Engineer: The target is the specificity subunit S of a bacterial type I restriction-modification system.

Target sequence: MAQHSFLQNLLQGQAVEWRALGEVCELKRGQTITAKTKKDGNIPVISGGQQPAYYNAEFNREGETITVAGSGAYAGHLLFWNEPIYVSDAFSVKPDLNILNTKYVFHFLLNNQNWIYNLKKGSGVPHVYPKDLAKLQIPIPPLSVQSQIVQILDTFTELTDQLTTELSMRQKQYQYYQDLLLTFDEKISGGE

Starting binder: MTEEEGIIELILSAPSTPESRESIRKRFEKLKNLMRKAAGEEAGNEFFEEFLEILRKMIEEAR

Here is the predicted structure of the unmutated complex.
């Protein structure tokens, strides 16, 4: 796919360097937590699933954090956090903020989500490892361009999420009135 | 703002409340303004129009 004219105008002729993700981001493995070391709290614990596994009292990451699920059917699944979290069977991606905007990296990784899922390997439970993701080449436009891309993409995401929610709510509303208007009293047997 | 307004109103037919429709309209305006600021008014307007047409097609295909 060729570079769109909109992006050409945004770049104003500036060249775009490509670097390996591991050269410009810290990819750091989480820490195992067991049922005996678990302390109940409000901190999401990020592991191999598409949602927090449970909630803990302590955190090991804070601020804008990208997480990548470490194992299981959803190994490679991407989440974005802007709150304290505990990374367990997952790893975090923390860019050098002098080079890369964190949300820009997140959007770039989302655009490559299928490629990241295809990194899964290992007999039995599949895994995605930091060293393999670290090889992904990422384009590095100026930080101002990254910020503009993020604002546009975040607005796209917000709009898409709202439209999806509205459609789902209309479907639920229809089902409610369908039930209301089609629920009759029990049939009186024998034509009595 | 005739064709653009028409496309936006078609897309807005999905939201169920006036508040939701107004909120979504404001997001479309924000998006248009971001694109114009980023790449200039002409390129931004062209990109926004392209976005609206893609979104319209996606909504029609989801029906």
């Amino acid at each position: 796919m060729a570079q769109h004219s909109f992006l050409q105008n945004l770049l104003q002729g500036q060249a775009v360097e490509w670097r390996a993700l591991g050269e410009v981001c810290e990819l750091k493995r989480g820490q195992t937590i067991t049922a005996k070391t678990k302390k109940d709290g409000n901190i999401p614990v990020i592991s191999g699933g598409q949602q927090p596994a449970y909630y803990n009292a302590e955190f090991n990451r804070e601020g804008e954090t990208i997480t990548v699920a470490g194992s299981g059917a959803y190994a490679g699944h991407l989440l974005f956090w802007n709150e304290p979290i505990y990374v367990s069977d997952a790893f975090s991606v923390k860019p050098d903020l002098n080079i890369l905007n964190t949300k820009y990296v997140f959007h770039f990784l989302l655009n490559n989500q299928n490629w990241i899922y295809n990194l899964k390997k290992g007999s039995g439970v599949p895994h995605v490892y930091p060293k393999d993701l670290a090889k992904l080449q990422i384009p590095i436009p100026p930080l101002s361009v990254q910020s503009q891309i993020v604002q546009i993409l975040d607005t796209f995401t917000e709009l898409t999420d709202q439209l999806t929610t509205e459609l789902s709510m209309r479907q639920k509303q229809y089902q409610y009135y369908q039930d209301l208007l089609l629920t009759f009293d029990e049939k009186i047997s024998g034509g009595e | 703002m005739t064709e653009e307004e028409g496309i936006i109103e078609l897309i807005l037919s999905a939201p169920s409340t006036p508040e939701s429709r107004e909120s979504i309209r404001k997001r479309f305006e924000k998006l248009k303004n971001l694109m114009r600021k980023a790449a200039g008014e002409e390129a931004g307007n062209e990109f926004f129009e392209e976005f609206l047409e893609i979104l319209r097609k996606m909504i029609e295909e989801a029906r």

Analyst: All structures and binding effects here are computed estimates, and none has been tested by experiment.

Engineer: The first variant is I11L+P15A. The binder's I11, in helix 1, rests against target L163, and its loop residue P15 against target E166. What is the expected outcome relative to the start?

Analyst: Binding is likely improved, so this becomes the baseline. L11 only grazes target L163, and A15 lightly meets target E166 and R170, but binder S16 gains a hydrogen bond to target E166. Removing the rigid proline may let the loop settle, though this pair alone cannot show which mutation helps.

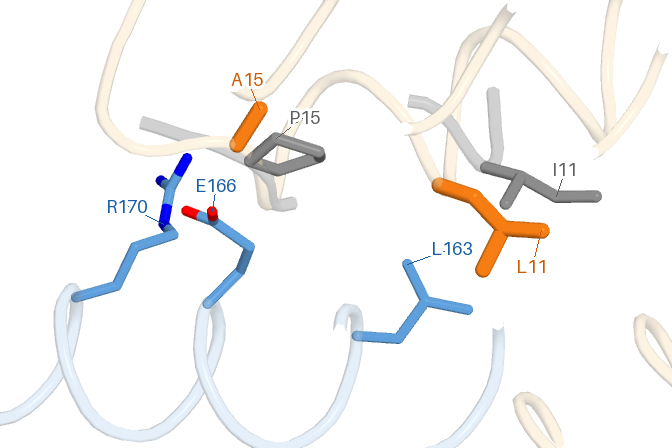
I11L+P15A beside target L163, E166 and R170, with old side chains in gray, new ones in orange and target residues in blue. In every panel, a dashed line is a polar contact in that particular model; the text goes by what most predictions agree on, which may be fewer bonds.

Engineer: Binder R27, in helix 2, lies against target E158 and L159, forming a salt bridge with E158 and a hydrogen bond with Q162. Should R27K go into affinity maturation?

Analyst: Yes, it is predicted to boost binding and joins the baseline. Lysine keeps the packing and the hydrogen bond but loses the salt bridge. That bridge appears dispensable, although the contacts don't explain the gain.

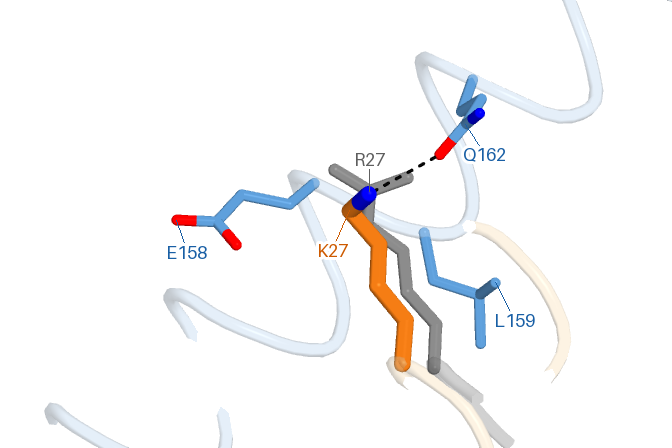
R27K with target E158, L159 and Q162.

Engineer: In the binder's helix 2, S20 hydrogen-bonds to target E166, and M35 nestles against target F6 and I152. Is S20Q+M35K likely to make the binder stickier?

Analyst: No, it is predicted to be far less sticky, and the baseline stays. No reliable bound arrangement emerges, so there are no new contacts to read. A charged lysine beside two hydrophobic residues is a plausible cause, but the longer side chain at position 20 could also contribute.

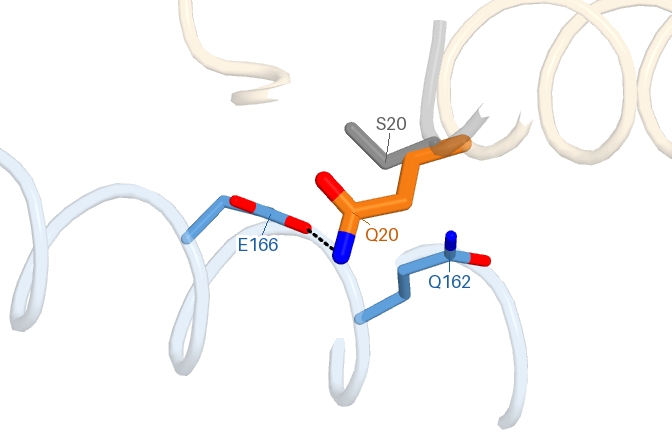
The S20Q mutation with target Q162 and E166.

Engineer: The backbone of binder A15 now hydrogen-bonds to target R170. Suppose A15R were introduced. What would happen to binding?

Analyst: It would be expected to weaken, so alanine stays. R15 finds no lasting contact, and its binder neighbors lose hydrogen bonds too: A14 to target R170, and S16 to target E166. A bulky side chain may unsettle the loop, and a positive charge near target R170 could add repulsion.

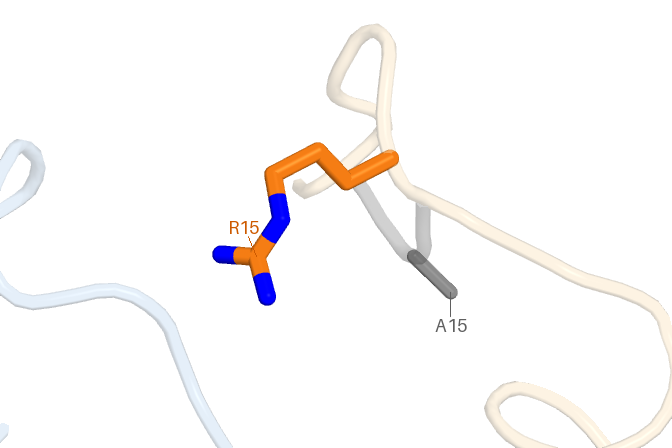
A15R, with the old binder overlaid on the new pose and no target residue near enough to draw.

Engineer: Binder S23, in helix 2, hydrogen-bonds to target Q162. Would swapping the baseline for S23Q improve our hit?

Analyst: No, the prediction is a lateral change, and S23 is retained. Glutamine also hydrogen-bonds to target Q162, so either polar side chain seems able to do the job.

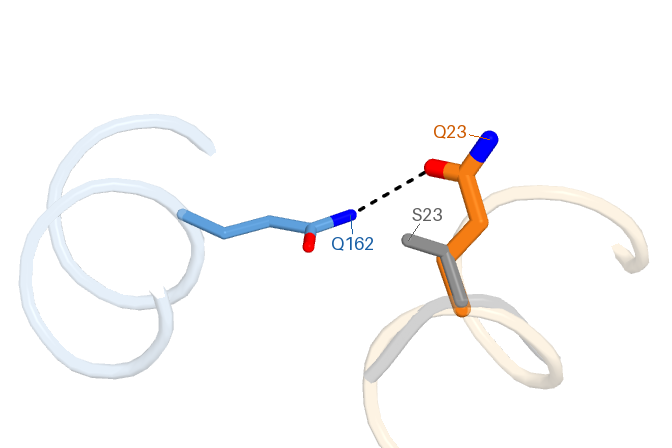
S23Q next to target Q162.

Engineer: Binder E50, in helix 3, hydrogen-bonds to target H4. Up, down or flat: binding after E50N?

Analyst: Flat, as modeled, so the baseline holds. N50 has no stable partner on the target. Binder F47 shifts from target H4 to Q3, and binder A39 gains a backbone hydrogen bond to target N9. Either the lost bond is worth little or these adjustments offset it.

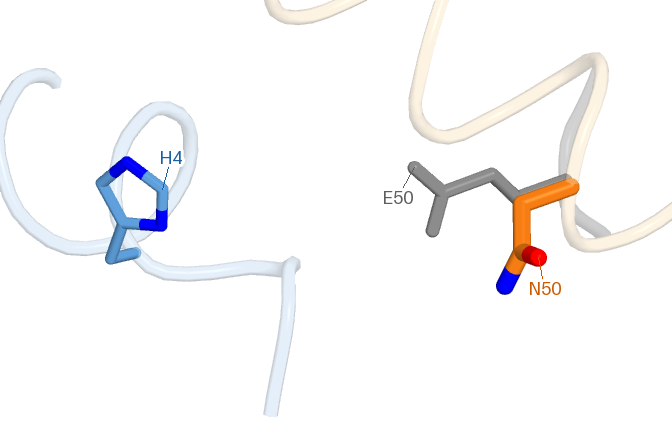
E50N alongside target H4.

Engineer: Binder F47, also in helix 3, leans on target H4 and F6. How is F47L expected to compare with the baseline?

Analyst: Predicted binding improves, and F47L is carried forward. L47 keeps only the contact with target F6. Binder A39 gains a backbone hydrogen bond to target N9, and binder L55 now meets target F156 and T160, while binder L34 and F51 lose touch with target I152 and L159, respectively. The smaller hydrophobic side chain may let helix 3 seat more favorably.

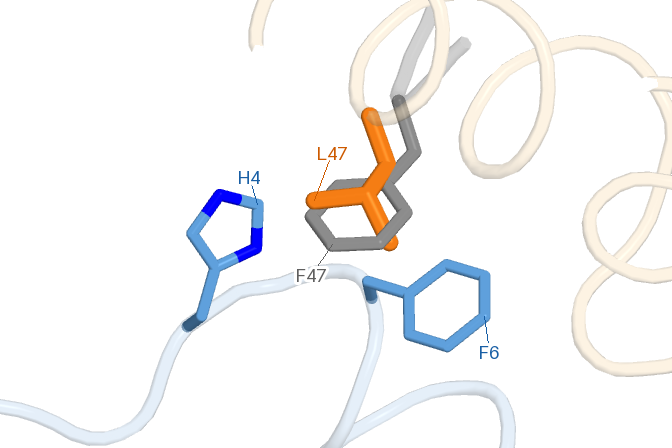
F47L with target H4 and F6.

Engineer: Back in the loop, binder A15 still has its backbone hydrogen bond to target R170. Does A15L belong in the maturation round?

Analyst: No, it is predicted to undermine binding severely and is left out. L15 merely brushes target E166 and R170. Binder S16 loses its hydrogen bonds to target E166, and binder L55 leaves target F156. Binder L34 and F51 regain their contacts with target I152 and L159, apparently without compensating. Since both leucine and arginine disrupt the loop's bonds, size looks like the shared problem.

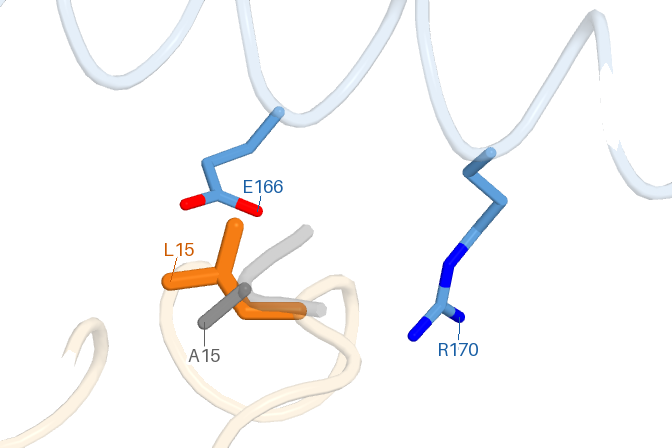
A15L beside target E166 and R170.

Engineer: Near the end of helix 3, binder A62 touches target L167 and makes a backbone hydrogen bond to target Q171. Is A62V likely to be stickier?

Analyst: No, expected binding is essentially unchanged, and A62 stays. Valine keeps the contact with target L167 but loses the hydrogen bond, while binder L34 picks up target I152. This end of the helix seems to tolerate a little more bulk without profiting from it.

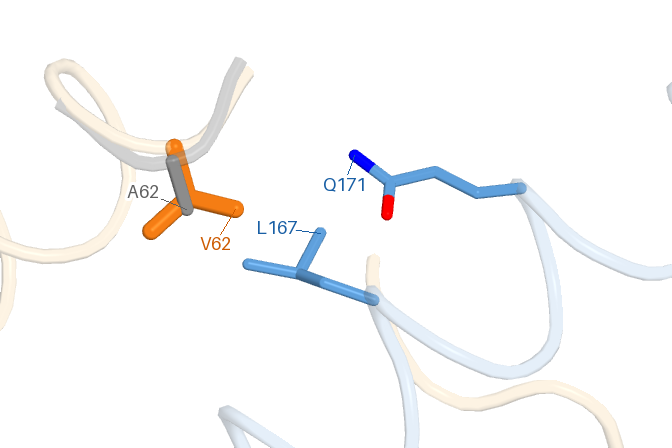
A62V with target L167 and Q171.

Engineer: Binder M35 sits against target F6 and I152, while binder I54, in helix 3, just reaches target F156. What would happen with M35R+I54H?

Analyst: Binding would probably weaken, by the prediction, so neither is kept. H54 rests more fully on target F156, but R35 holds no consistent contact. Packing shifts elsewhere too: binder L31 trades target I152 for F156, and binder I24 and A38 lose target L163 and Q148. Replacing methionine with a charge at a hydrophobic patch may be the cost, as with M35K, but neither mutation appears alone.

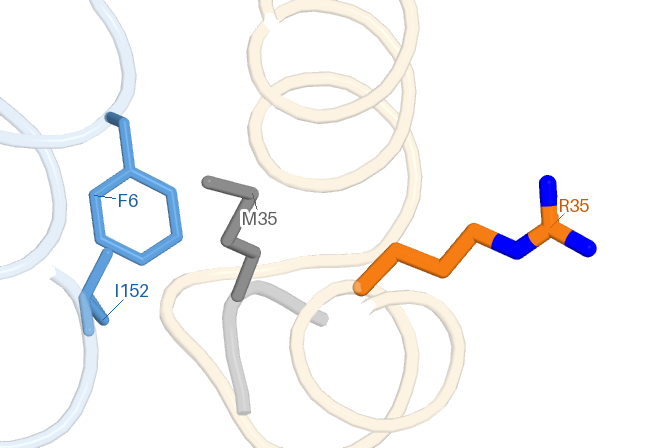
The M35R mutation with target F6 and I152.

Engineer: Binder L31, midway along helix 2, is tucked against target I152, T155 and L159. Would moving to L31K improve our hit?

Analyst: No, it is a large predicted setback, and L31 remains. The variant cannot be placed on the target with confidence. Lysine would probably bury a charge on a mostly nonpolar surface, giving up contact with water for little in return.

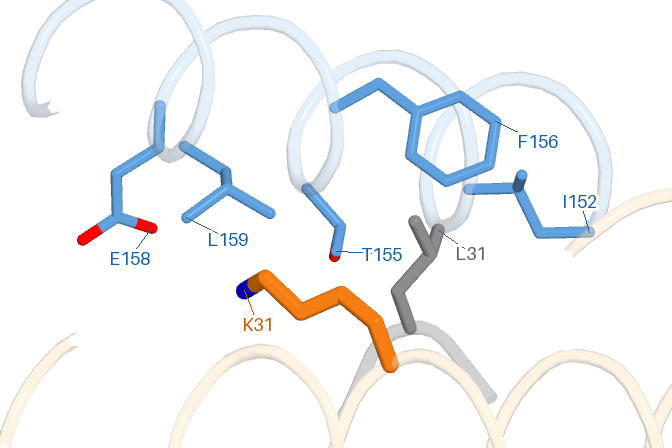
L31K among target I152, T155, F156, E158 and L159.

Engineer: Binder G44, in helix 3, has only a glancing contact with target F6. Is binding up, down or flat after G44Y?

Analyst: Down, in the prediction, so glycine stays. The tyrosine makes no dependable contact of its own. Binder L11, L31 and L34 gain some packing, but binder F28, A38 and A39 lose theirs against target L159, Q148 and N9, respectively. The large ring may nudge the helices out of their preferred fit.

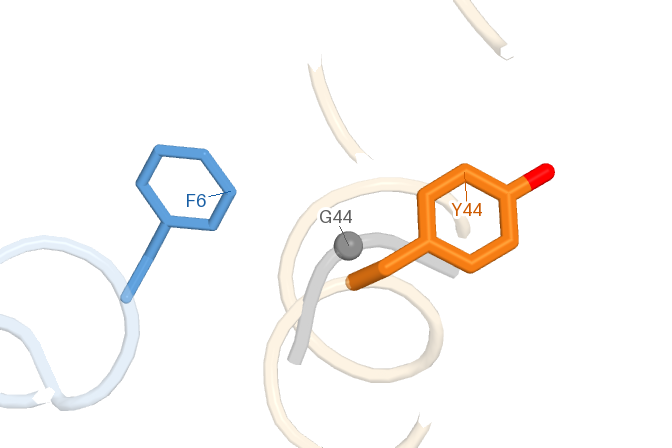
G44Y near target F6.

Engineer: Return to binder L31 and its contacts with target I152, T155 and L159. What is the expected outcome of L31R?

Analyst: Computed binding is greatly impaired, and the baseline is unchanged. As with lysine, no trustworthy complex emerges. Both side chains are long and end in a positive charge, which suggests that this site needs a nonpolar residue of about leucine's shape.

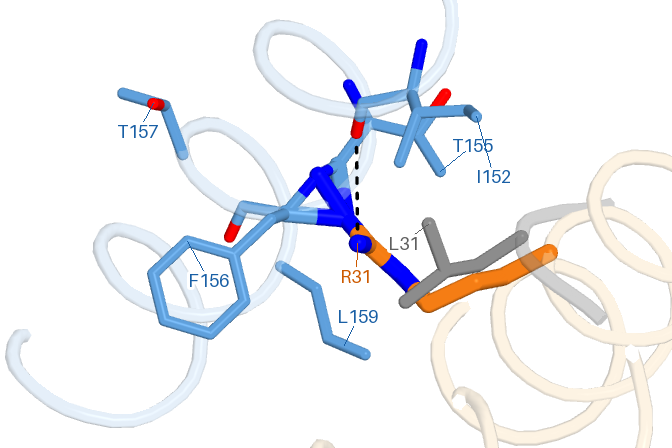
L31R among target I152, T155, F156, T157 and L159.

Engineer: Binder S20 hydrogen-bonds to target E166. Should S20A go into affinity maturation?

Analyst: Yes, it is expected to strengthen binding, and it enters the baseline. Alanine gives up the hydrogen bond and simply sits against target E166. It favors a helix more than serine does, so it may steady helix 2, and a hydrogen bond that competes with water can be worth little.

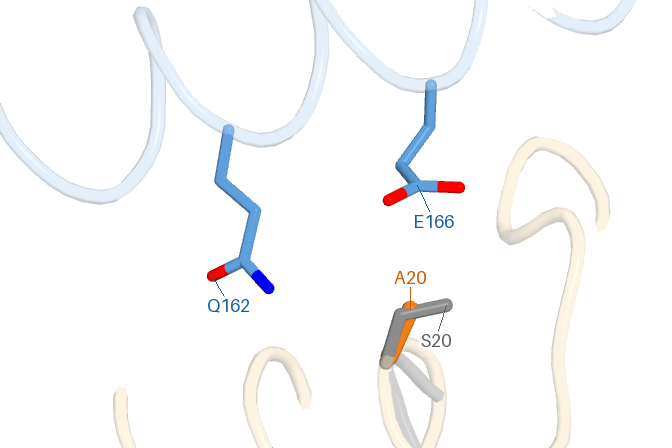
S20A with target Q162 and E166.

Engineer: Binder I59, in helix 3, contacts target L167. Is I59V likely to make the binder stickier?

Analyst: No, modeled binding is about the same, so I59 is kept. Valine still reaches target L167, although binder L55 loses target T160. The shorter branched side chain appears sufficient here.

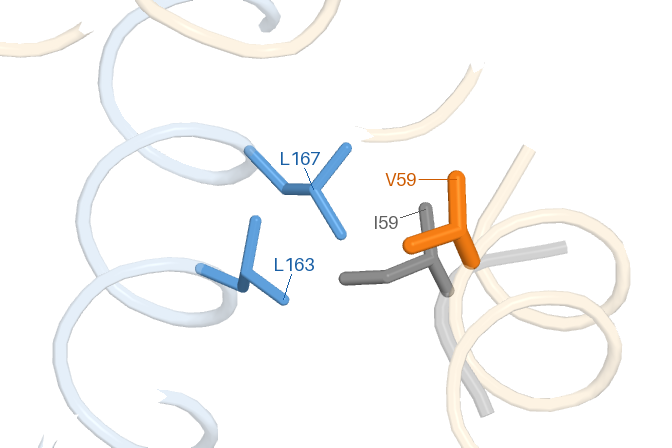
I59V beside target L163 and L167.

Engineer: Binder L11 now lies against target L163. Suppose L11I restored the starting residue. What would happen?

Analyst: Little change is predicted, and L11 stays. Isoleucine also meets target L163, while binder L55 again loses target T160. The two isomers seem interchangeable, which points to P15A as the likelier source of the first variant's gain, though the background has changed since then.

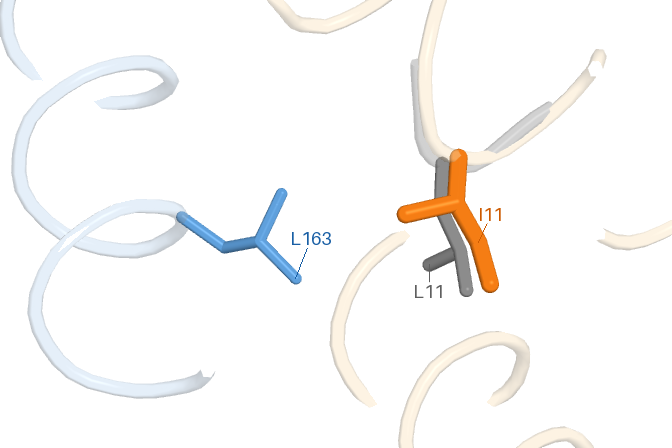
L11I next to target L163.

Engineer: Binder L55, in helix 3, presses against target T160 and L163. Would replacing the baseline with L55Q be an improvement?

Analyst: No, the prediction is a major setback, so leucine remains. Q55 loses both contacts and only skims target F156. Farther away, binder A20 leaves target E166, and binder A39 loses its hydrogen bond to target N9. A polar amide probably suits this largely hydrophobic spot poorly, loosening the wider interface.

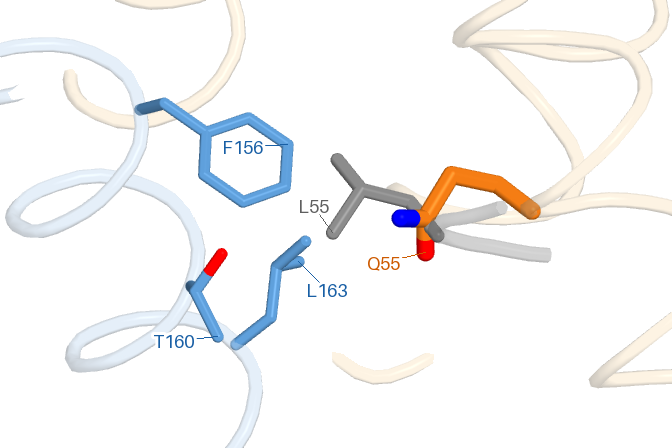
L55Q with target F156, T160 and L163.

Engineer: Binder K30, in helix 2, makes faint contact with target T155. Up, down or flat after K30Y?

Analyst: Predicted binding is flat, and K30 stays. Tyrosine settles against target T155, while binder A38 loses target Q148. Extra packing at what looks like the rim seems to bring no net benefit.

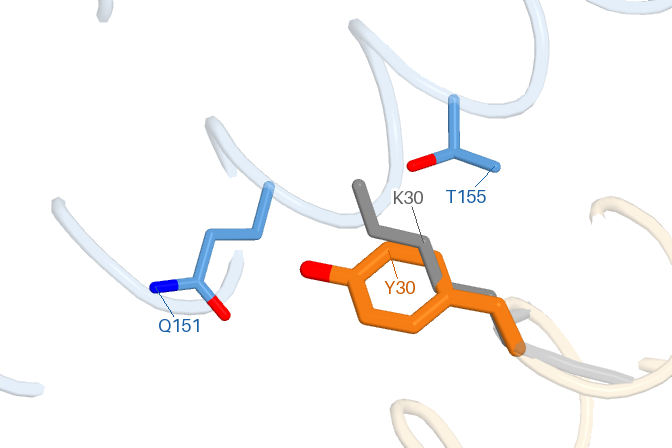
K30Y alongside target Q151 and T155.

Engineer: Which design is best overall?

Analyst: The one carrying I11L+P15A+S20A+R27K+F47L. It is predicted to bind far better than the start, and its interface is modeled with confidence.

Its sequence is: MTEEEGIIELLLSAASTPEARESIRKKFEKLKNLMRKAAGEEAGNELFEEFLEILRKMIEEAR

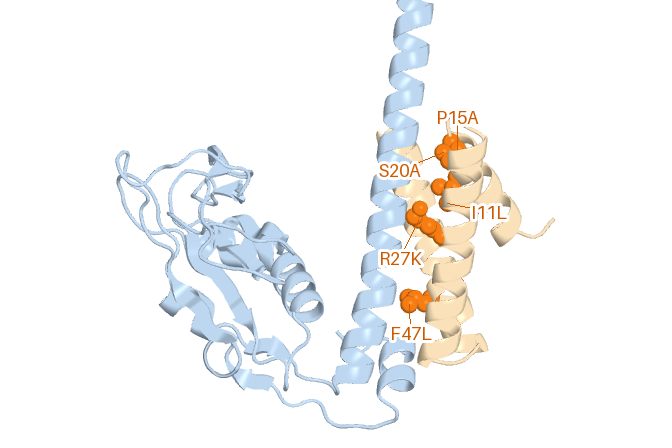
The final complex, with the target in pale blue, the binder in pale orange and side chains that differ from the start as orange spheres.

Engineer: What does this target want from a binder?

Analyst: The predictions favor a nonpolar face covering target F6, I152, F156, L159, L163 and L167. The clearest evidence is for leucine at binder positions 31 and 55. Binder I24, F28, M35 and F51 extend that face, and leucine is preferred to phenylalanine at 47. Similar aliphatic residues serve about equally at 11 and 59.

Near target E166 and R170, they favor alanine at binder positions 15 and 20, with the loop hydrogen-bonding through its backbone and S16. Lysine is preferred to arginine at binder position 27, beside target E158 and Q162, while the mutations at binder positions 23, 30, 50 and 62 make little difference.

They argue against a positive charge at binder position 31, a polar side chain at 55, and bulk at 15 or 44. A positive charge at 35 also looks unfavorable, though that rests only on paired mutations.